Client: The target is a thioredoxin domain-containing protein from Ferroacidibacillus organovorans: MRQVYTLEDSSQSIPLSAWREVYERAPTVIVASVASWDESSARMEALLDEIAQLYGARAPVLRVDVERDRALANALRIQAVPTLRVYARGVVVCEVTGYLPFSVMHERIRDFLPE

The starting binder is this antibody Fv: VH: QVQLQESGPGLVKPSETLSLTCTVSGGSSSGIIIFWGWIRQPPGKGLEWIGSINNQRIISYNPSLKSRVTISVDTSKNQFSLKMNSMTAADTAVYYCARGDYDIDKSGGADLSKDGDYWGQGTLVTVSS VL: QSALTQPPSVSGAPGQRVAISCTGSSANIVFGFYFHWYQQLPRTAPKLLIYGNDKRPSGVPDRFSGSQSGTSASLVITGLQPEDEADYFCQSLGSPPNGLVFGTGTKVTVL

The two are predicted to dock like this:
Amino acid sequence: MRQVYTLEDSSQSIPLSAWREVYERAPTVIVASVASWDESSARMEALLDEIAQLYGARAPVLRVDVERDRALANALRIQAVPTLRVYARGVVVCEVTGYLPFSVMHERIRDFLPE
Amino acid sequence: QVQLQESGPGLVKPSETLSLTCTVSGGSSSGIIIFWGWIRQPPGKGLEWIGSINNQRIISYNPSLKSRVTISVDTSKNQFSLKMNSMTAADTAVYYCARGDYDIDKSGGADLSKDGDYWGQGTLVTVSS
Amino acid sequence: QSALTQPPSVSGAPGQRVAISCTGSSANIVFGFYFHWYQQLPRTAPKLLIYGNDKRPSGVPDRFSGSQSGTSASLVITGLQPEDEADYFCQSLGSPPNGLVFGTGTKVTVL
């Protein structure tokens, strides 16, 4: 299982089925909504790598580009970038809008992530 | 032990704003995630979710109602409220407040705590000219 | 529009088994992993009957059971009793974060 779920070719959109694939394999899913034109989203990318390195398959990260992955972003009702959500079996247990440094973001979300 | 009670007017004129309050009484939370929500049921019809807020301040509204609905919580008063603008006869319904307490289990999933689902008894709101 | 469809009514004699389907639209129910079921007696608030697909709250007898497959769920009542005559609603999550979607409702009649 990939640590960060994106298409192999980043120019292709992420289908809705990619959400179900991650969702069915892991009880906890981190969804990060980003846009290529947004500076804070660029900082979010490094943060996502750190989260994926720490948790691996226990809490997979799904990166959603709101312009490339428009259908999925609409289905998830993404309203701002960057946004990080923690889904626990479909329940959004935490949502952070805007970029935070890794240590601060991890403090915000760690209680909702598996051991 | 947790009990919910709706309060507010039973009769609202068309175009006016409905304001309802839900008072929560009784024991402590059984979970780390608490949702407060409003659901309505027109006479003889099904249940319609209006909106909800949780203790992490995540707010969501039914898209068909979002433009005229506001939900808020005041934990110091153990209350949460609903305001709905521009009422019409189609809004005549029993309005329920509800609370759900959730836990994160050892697998990382969030589910209702055992006996963590609470509903008020409902209040009929009639919109009549 | 509700994305969870239930049959409008089902019926059975006392002691029989009835099943209520709750069918989701795959396009509109992207987060319907957990299904809940509510029983509603006349002029009362809904009462949780099944949560987390297959779990029972305190006081709910084991003749009530639930299951889930994909975007659909089923409630089964075995040993049907006269007091089971009520409306039953399934509930899951829709696309708004933590947004509730209720099924269209099923009236159970005990013959």

Where do they meet?

Consultant: The structures here are predicted, and every effect on binding comes from a computed assessment of the interface, not from an experiment. Binder residues carry HC or LC for the heavy or light chain, each numbered sequentially; the rest are the target's.

Both chains rest on the strand from Val91 to Glu95. The HC also covers Phe112, while the first LC loop, CDR-L1, meets the helical residues Trp19, Tyr23 and Leu76 and the loop residue Arg89.

Client: In that loop, LC Phe33 lies against Tyr23 and Arg89. What does LC phenylalanine 33 to proline do?

Consultant: It is predicted to bind better and becomes the running best. Proline keeps only the Tyr23 contact, but HC Asp105 gains a salt bridge to Arg89 and LC Leu93 reaches Gly90. These gains may outweigh LC Lys55 nearing the like-charged Arg89 and HC Ala110 losing its packing.

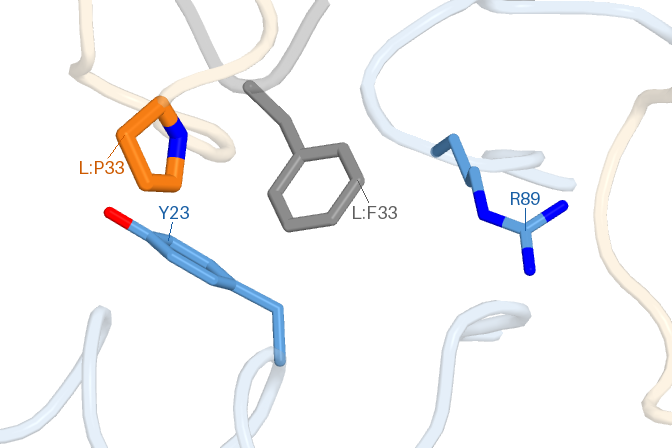
LC phenylalanine 33 to proline beside Tyr23 and Arg89, with the old side chain gray, the new one orange and the target blue. Dashes in these pictures mark polar contacts in a single prediction; a bond that most other predictions lack is treated as absent in the text.

Client: HC Asp103, in CDR-H3, has no steady target contact. What about HC aspartate 103 to tyrosine?

Consultant: The design ranks higher, and the replacement is carried forward. Tyrosine finds no steady partner either, so the contacts don't explain the gain.

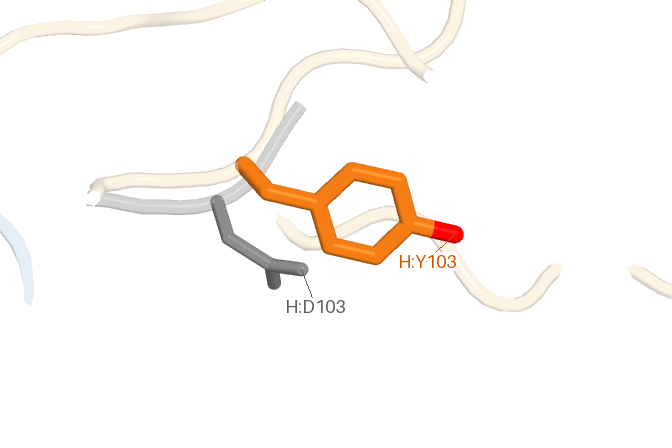
HC aspartate 103 to tyrosine, with no target residue close enough to draw.

Client: LC Tyr34, in CDR-L1, leans on Arg89. And LC tyrosine 34 to phenylalanine?

Consultant: Predicted binding is about the same, so the running best stands. The ring touches Tyr23, Arg89 and Gly90, and the hydroxyl appears dispensable.

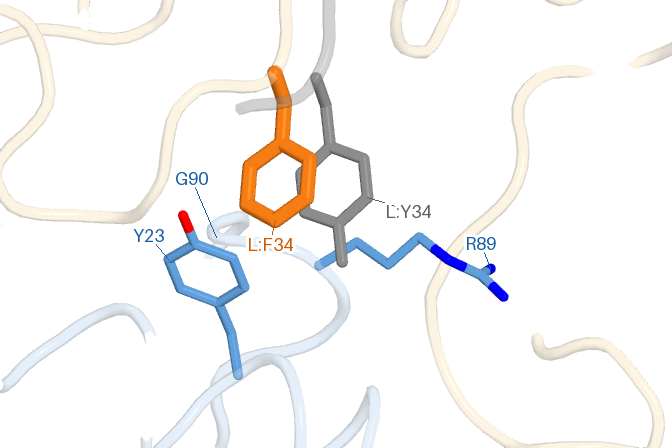
LC tyrosine 34 to phenylalanine, with Tyr23, Arg89 and Gly90.

Client: HC Lys106, in CDR-H3, only grazes Pro114 and Glu115. How does HC lysine 106 to tyrosine fare?

Consultant: It is far less likely to bind, by the model. No reliable placement emerges. Perhaps a bulky ring fits poorly here, or the positive charge matters near the target's acidic end.

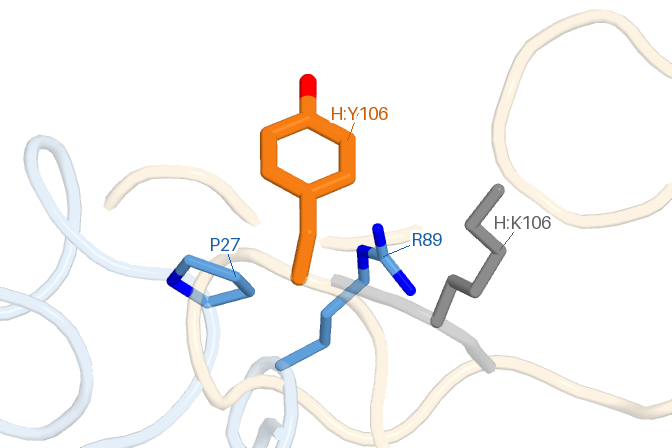
HC lysine 106 to tyrosine, laid onto the earlier pose, with Pro27 and Arg89.

Client: LC Phe31, in CDR-L1, rests on Leu76. What comes of LC phenylalanine 31 to tyrosine?

Consultant: A large predicted loss. The residue makes a backbone hydrogen bond to Arg20 but leaves Leu76, suggesting that this greasy patch does not accommodate a polar hydroxyl.

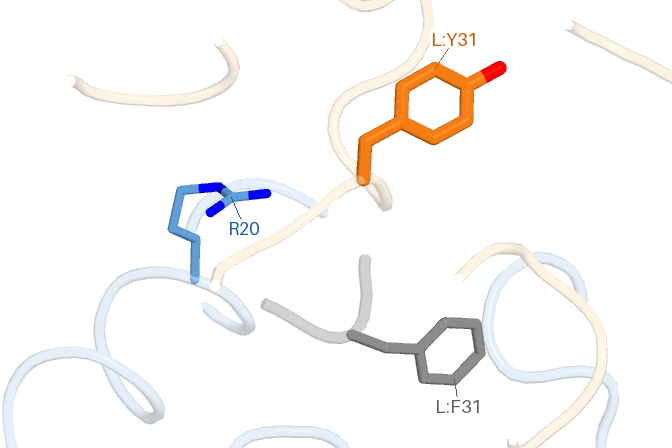
LC phenylalanine 31 to tyrosine near Arg20, with the old binder laid onto the new pose.

Client: LC Pro33 touches Tyr23. What about the reversal, LC proline 33 to phenylalanine?

Consultant: It ranks lower than the running best. The ring contacts Arg20, Tyr23 and Arg89, and LC Lys55 is no longer near Arg89, so the contacts don't account for the loss. Proline may favor a useful loop shape in this setting.

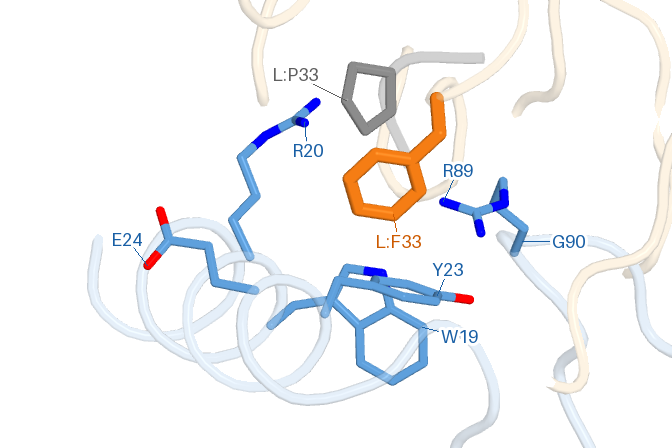
LC proline 33 to phenylalanine, with target residues including Arg20, Tyr23 and Arg89.

Client: Its neighbor LC Gly32 just brushes Tyr23. What does LC glycine 32 to valine do?

Consultant: It ranks about level and is not kept. Valine settles against Tyr23 and Gly90 while LC Pro33 loses Tyr23, so the changes may simply cancel.

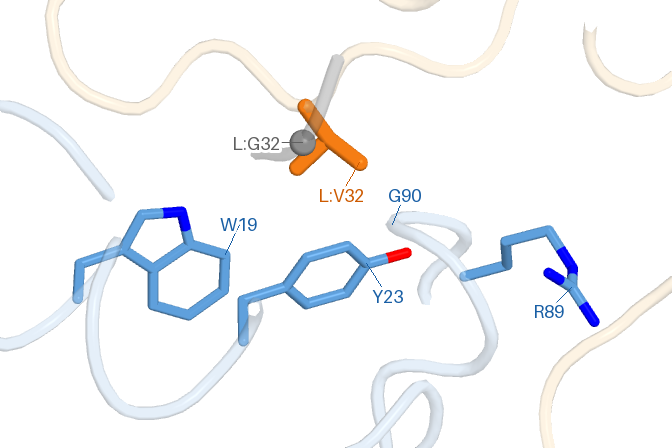
LC glycine 32 to valine, with Trp19, Tyr23, Arg89 and Gly90.

Client: And from that same light contact, LC glycine 32 to aspartate?

Consultant: That is expected to reduce affinity sharply, and the model cannot place the binder with confidence. Since valine is tolerated, charge is a likelier cause than size: aspartate would sit near the acidic Glu24.

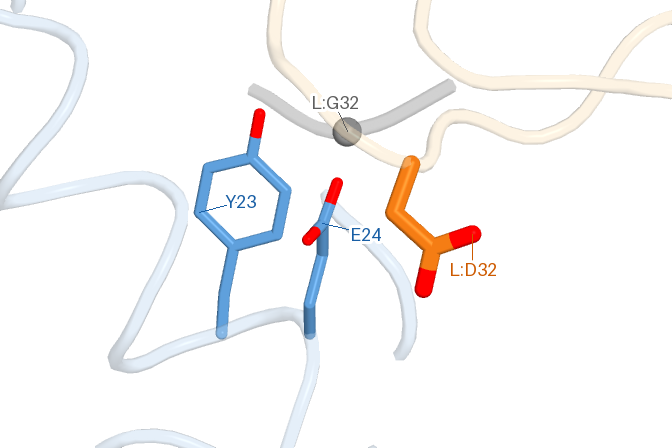
LC glycine 32 to aspartate, laid onto the earlier pose, with Tyr23 and Glu24.

Client: HC Ile33, in CDR-H1, sits against Val93 and Phe112. How about HC isoleucine 33 to asparagine?

Consultant: It is predicted to bind far worse, with no dependable pose. Asparagine is similar in size but polar, and burying its amide against two hydrophobic side chains probably costs hydrogen bonds to water with nothing in return.

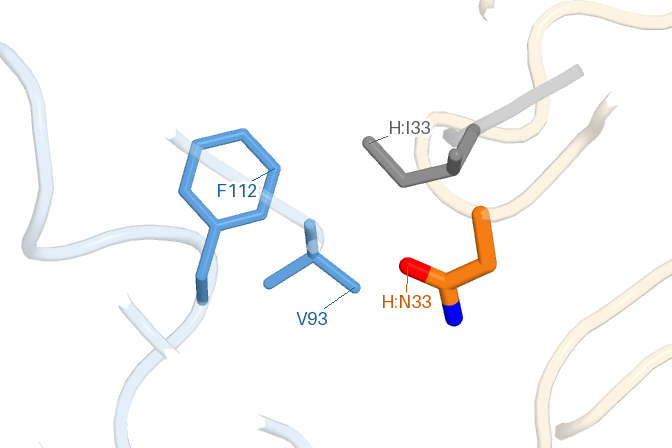
HC isoleucine 33 to asparagine, laid onto the earlier pose, with Val93 and Phe112.

Client: LC Tyr34 still lies against Arg89. What about LC tyrosine 34 to aspartate?

Consultant: This is expected to enhance affinity and becomes the running best. Aspartate keeps the contact and adds a salt bridge to Arg89, which gives up its bridges to HC Asp105 and HC Asp111 and is no longer close to LC Lys55. LC Pro33 now touches Arg89 too, and the HC Gly109 backbone bonds to Thr28. This position seems a better place from which to pair with the arginine's charge.

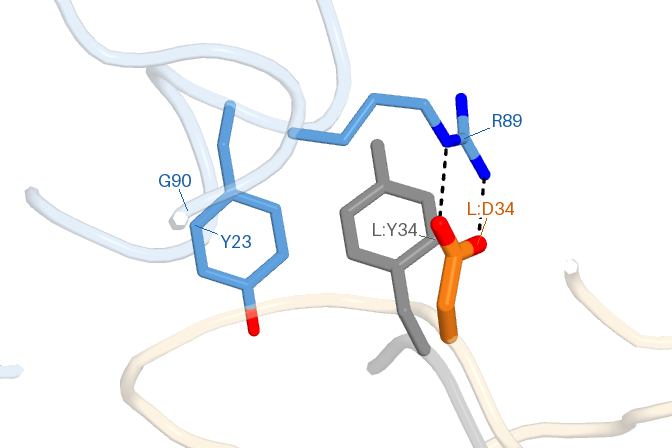
LC tyrosine 34 to aspartate, with Tyr23, Arg89 and Gly90.

Client: With LC Pro33 against both Tyr23 and Arg89, what does LC proline 33 to arginine do?

Consultant: The design ranks far lower, and its pose is uncertain. A positive side chain here plausibly repels Arg89 or competes with it for LC Asp34.

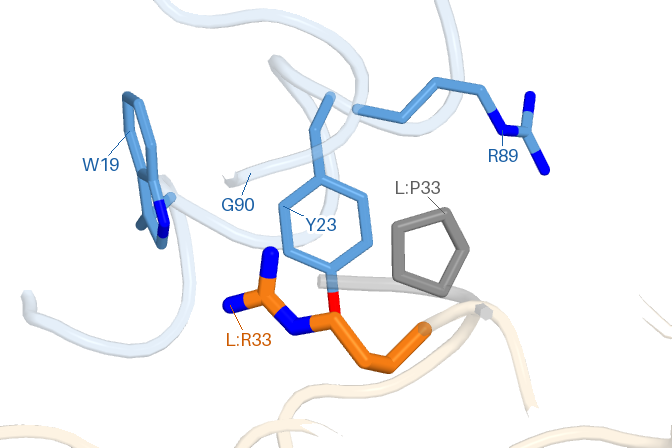
LC proline 33 to arginine, laid onto the earlier pose, with Trp19, Tyr23, Arg89 and Gly90.

Client: From the same contacts, how does LC proline 33 to lysine fare?

Consultant: It also brings a large predicted loss. Lysine touches only Tyr23 and the binder shifts, losing the LC Ile29 backbone bond to Tyr23 and the packing of LC Asp34 against Arg89. That again points to positive charge being unwelcome beside Arg89.

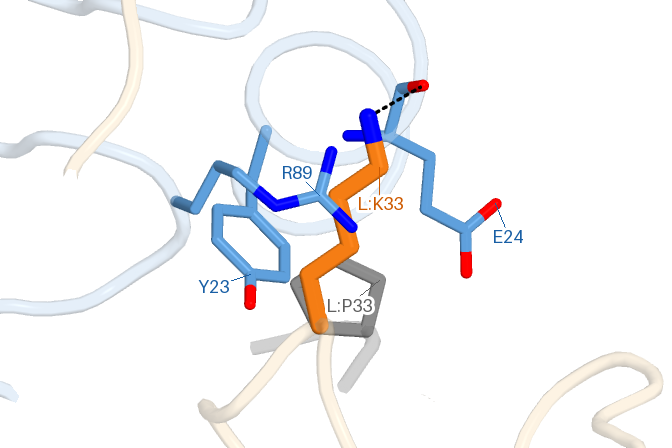
LC proline 33 to lysine, with Tyr23, Glu24 and Arg89.

Client: And LC proline 33 to phenylalanine, now that LC Asp34 is present?

Consultant: Predicted binding is essentially unchanged, so proline stays. The ring meets Trp19, Arg20 and Tyr23, LC Phe31 gains Trp19, and LC Ser95 bonds to the Ala75 backbone. Those gains may offset losing the LC Ile29 bond and the LC Asp34 packing. Proline's advantage over phenylalanine apparently depends on its neighbors.

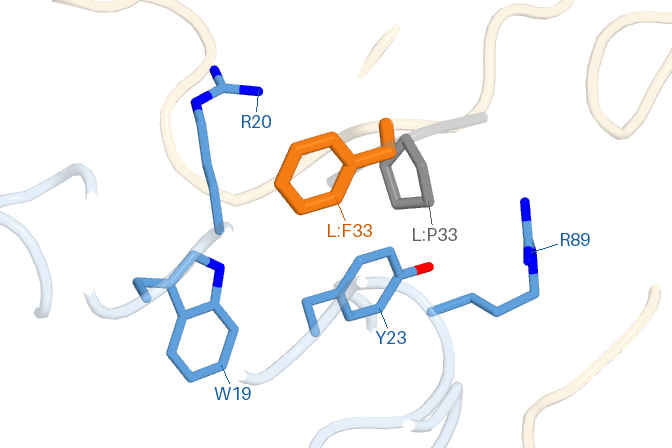
LC proline 33 to phenylalanine, with Trp19, Arg20, Tyr23 and Arg89.

Client: HC Asp111, in CDR-H3, now has no steady partner on the target. What about HC aspartate 111 to threonine?

Consultant: The design is more likely to bind, by the model, and takes over as the running best. Threonine makes no steady contact either. Elsewhere, HC Ala110 regains Ala88 and Val91 and LC Phe31 gains Trp19, while the LC Ile29 bond goes, as does the packing of LC Val30 against Leu16 and LC Asp34 against Arg89. The effect looks indirect; shedding a charge no longer paired with Arg89 may help the loop settle.

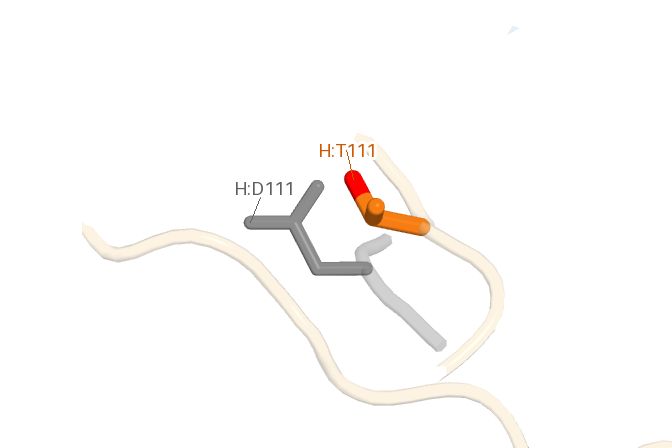
HC aspartate 111 to threonine, with no target residue close enough to draw.

Client: HC Lys106 now shares a backbone-to-backbone hydrogen bond with Glu115. What does HC lysine 106 to glycine do?

Consultant: It is predicted to bind worse. Glycine only skims Pro114 and Glu115, and the bond to Thr28 moves from HC Gly109 to HC Gly108. Added flexibility may loosen the loop, and since tyrosine also ranks lower, lysine's charge may contribute.

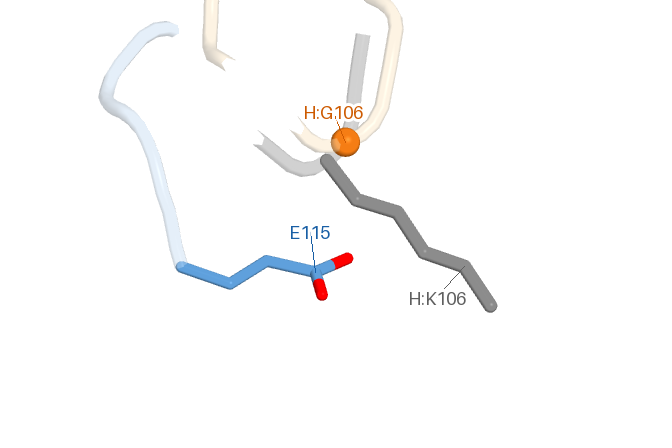
HC lysine 106 to glycine, with Glu115.

Client: LC Leu93, in CDR-L3, covers Gly90 and Val91. And LC leucine 93 to arginine?

Consultant: It ranks far lower, with no trustworthy placement. The likely problem is a long, charged side chain on a snug nonpolar contact, close to the positive Arg89.

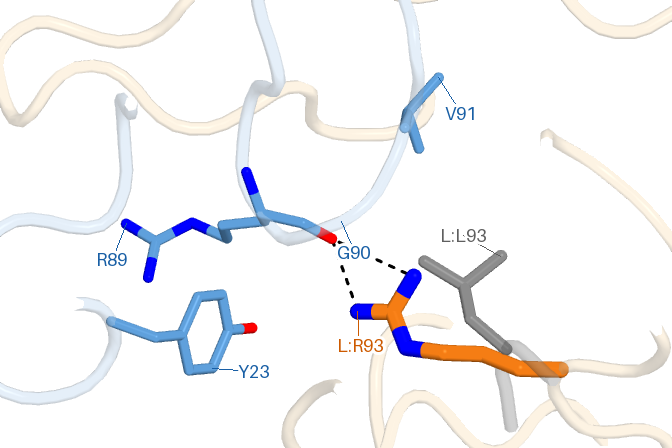
LC leucine 93 to arginine, with Tyr23, Arg89, Gly90 and Val91.

Client: LC Phe31 now nestles among Leu16, Trp19, Ala75 and Leu76, with a backbone bond to Trp19. What about LC phenylalanine 31 to glutamate?

Consultant: The model makes it far less likely to bind and settles on no clear pose. A carboxylate is probably costly to bury in this hydrophobic pocket, in keeping with the tyrosine result.

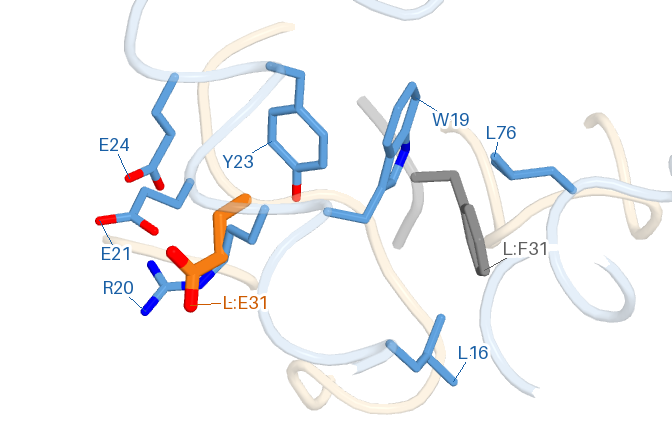
LC phenylalanine 31 to glutamate, laid onto the earlier pose, with target residues including Leu16, Trp19 and Leu76.

Client: Which design comes out best overall?

Consultant: The one combining LC phenylalanine 33 to proline, LC tyrosine 34 to aspartate, HC aspartate 103 to tyrosine and HC aspartate 111 to threonine. It is predicted to bind far better than the start, with a confidently modelled interface: VH: QVQLQESGPGLVKPSETLSLTCTVSGGSSSGIIIFWGWIRQPPGKGLEWIGSINNQRIISYNPSLKSRVTISVDTSKNQFSLKMNSMTAADTAVYYCARGDYYIDKSGGATLSKDGDYWGQGTLVTVSS VL: QSALTQPPSVSGAPGQRVAISCTGSSANIVFGPDFHWYQQLPRTAPKLLIYGNDKRPSGVPDRFSGSQSGTSASLVITGLQPEDEADYFCQSLGSPPNGLVFGTGTKVTVL

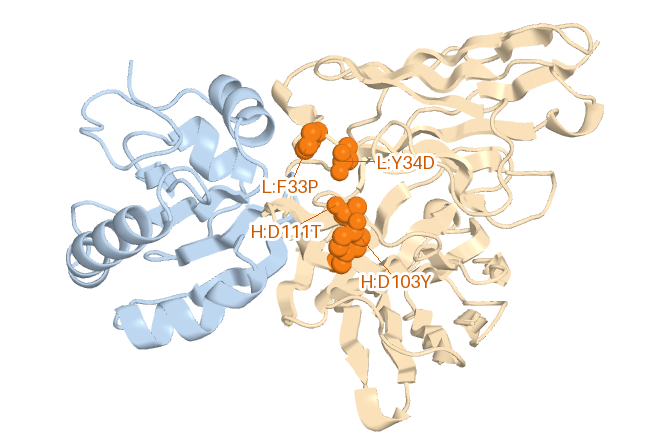
The final complex, with the target pale blue, the binder pale orange and side chains that differ from the start as orange spheres.

Client: So what does this target want from a binder?

Consultant: The predictions favor nonpolar anchors: LC Phe31 in the pocket by Trp19 and Leu76, HC Ile33 on Val93 and Phe112, and LC Leu93 on Gly90 and Val91. HC Phe35, HC Ile58, LC Pro97 and LC Asn98 also line the strand, though no replacement tests them.

Around Arg89, they favor aspartate at LC 34 for a salt bridge, with proline at LC 33, or equally phenylalanine once that aspartate is present. In CDR-H3, they favor keeping HC Lys106 near Glu115 and having neutral HC Tyr103 and HC Thr111 in place of aspartates. They disfavor polar or charged side chains at the nonpolar anchors, positive charge at LC 33 and negative charge at LC 32.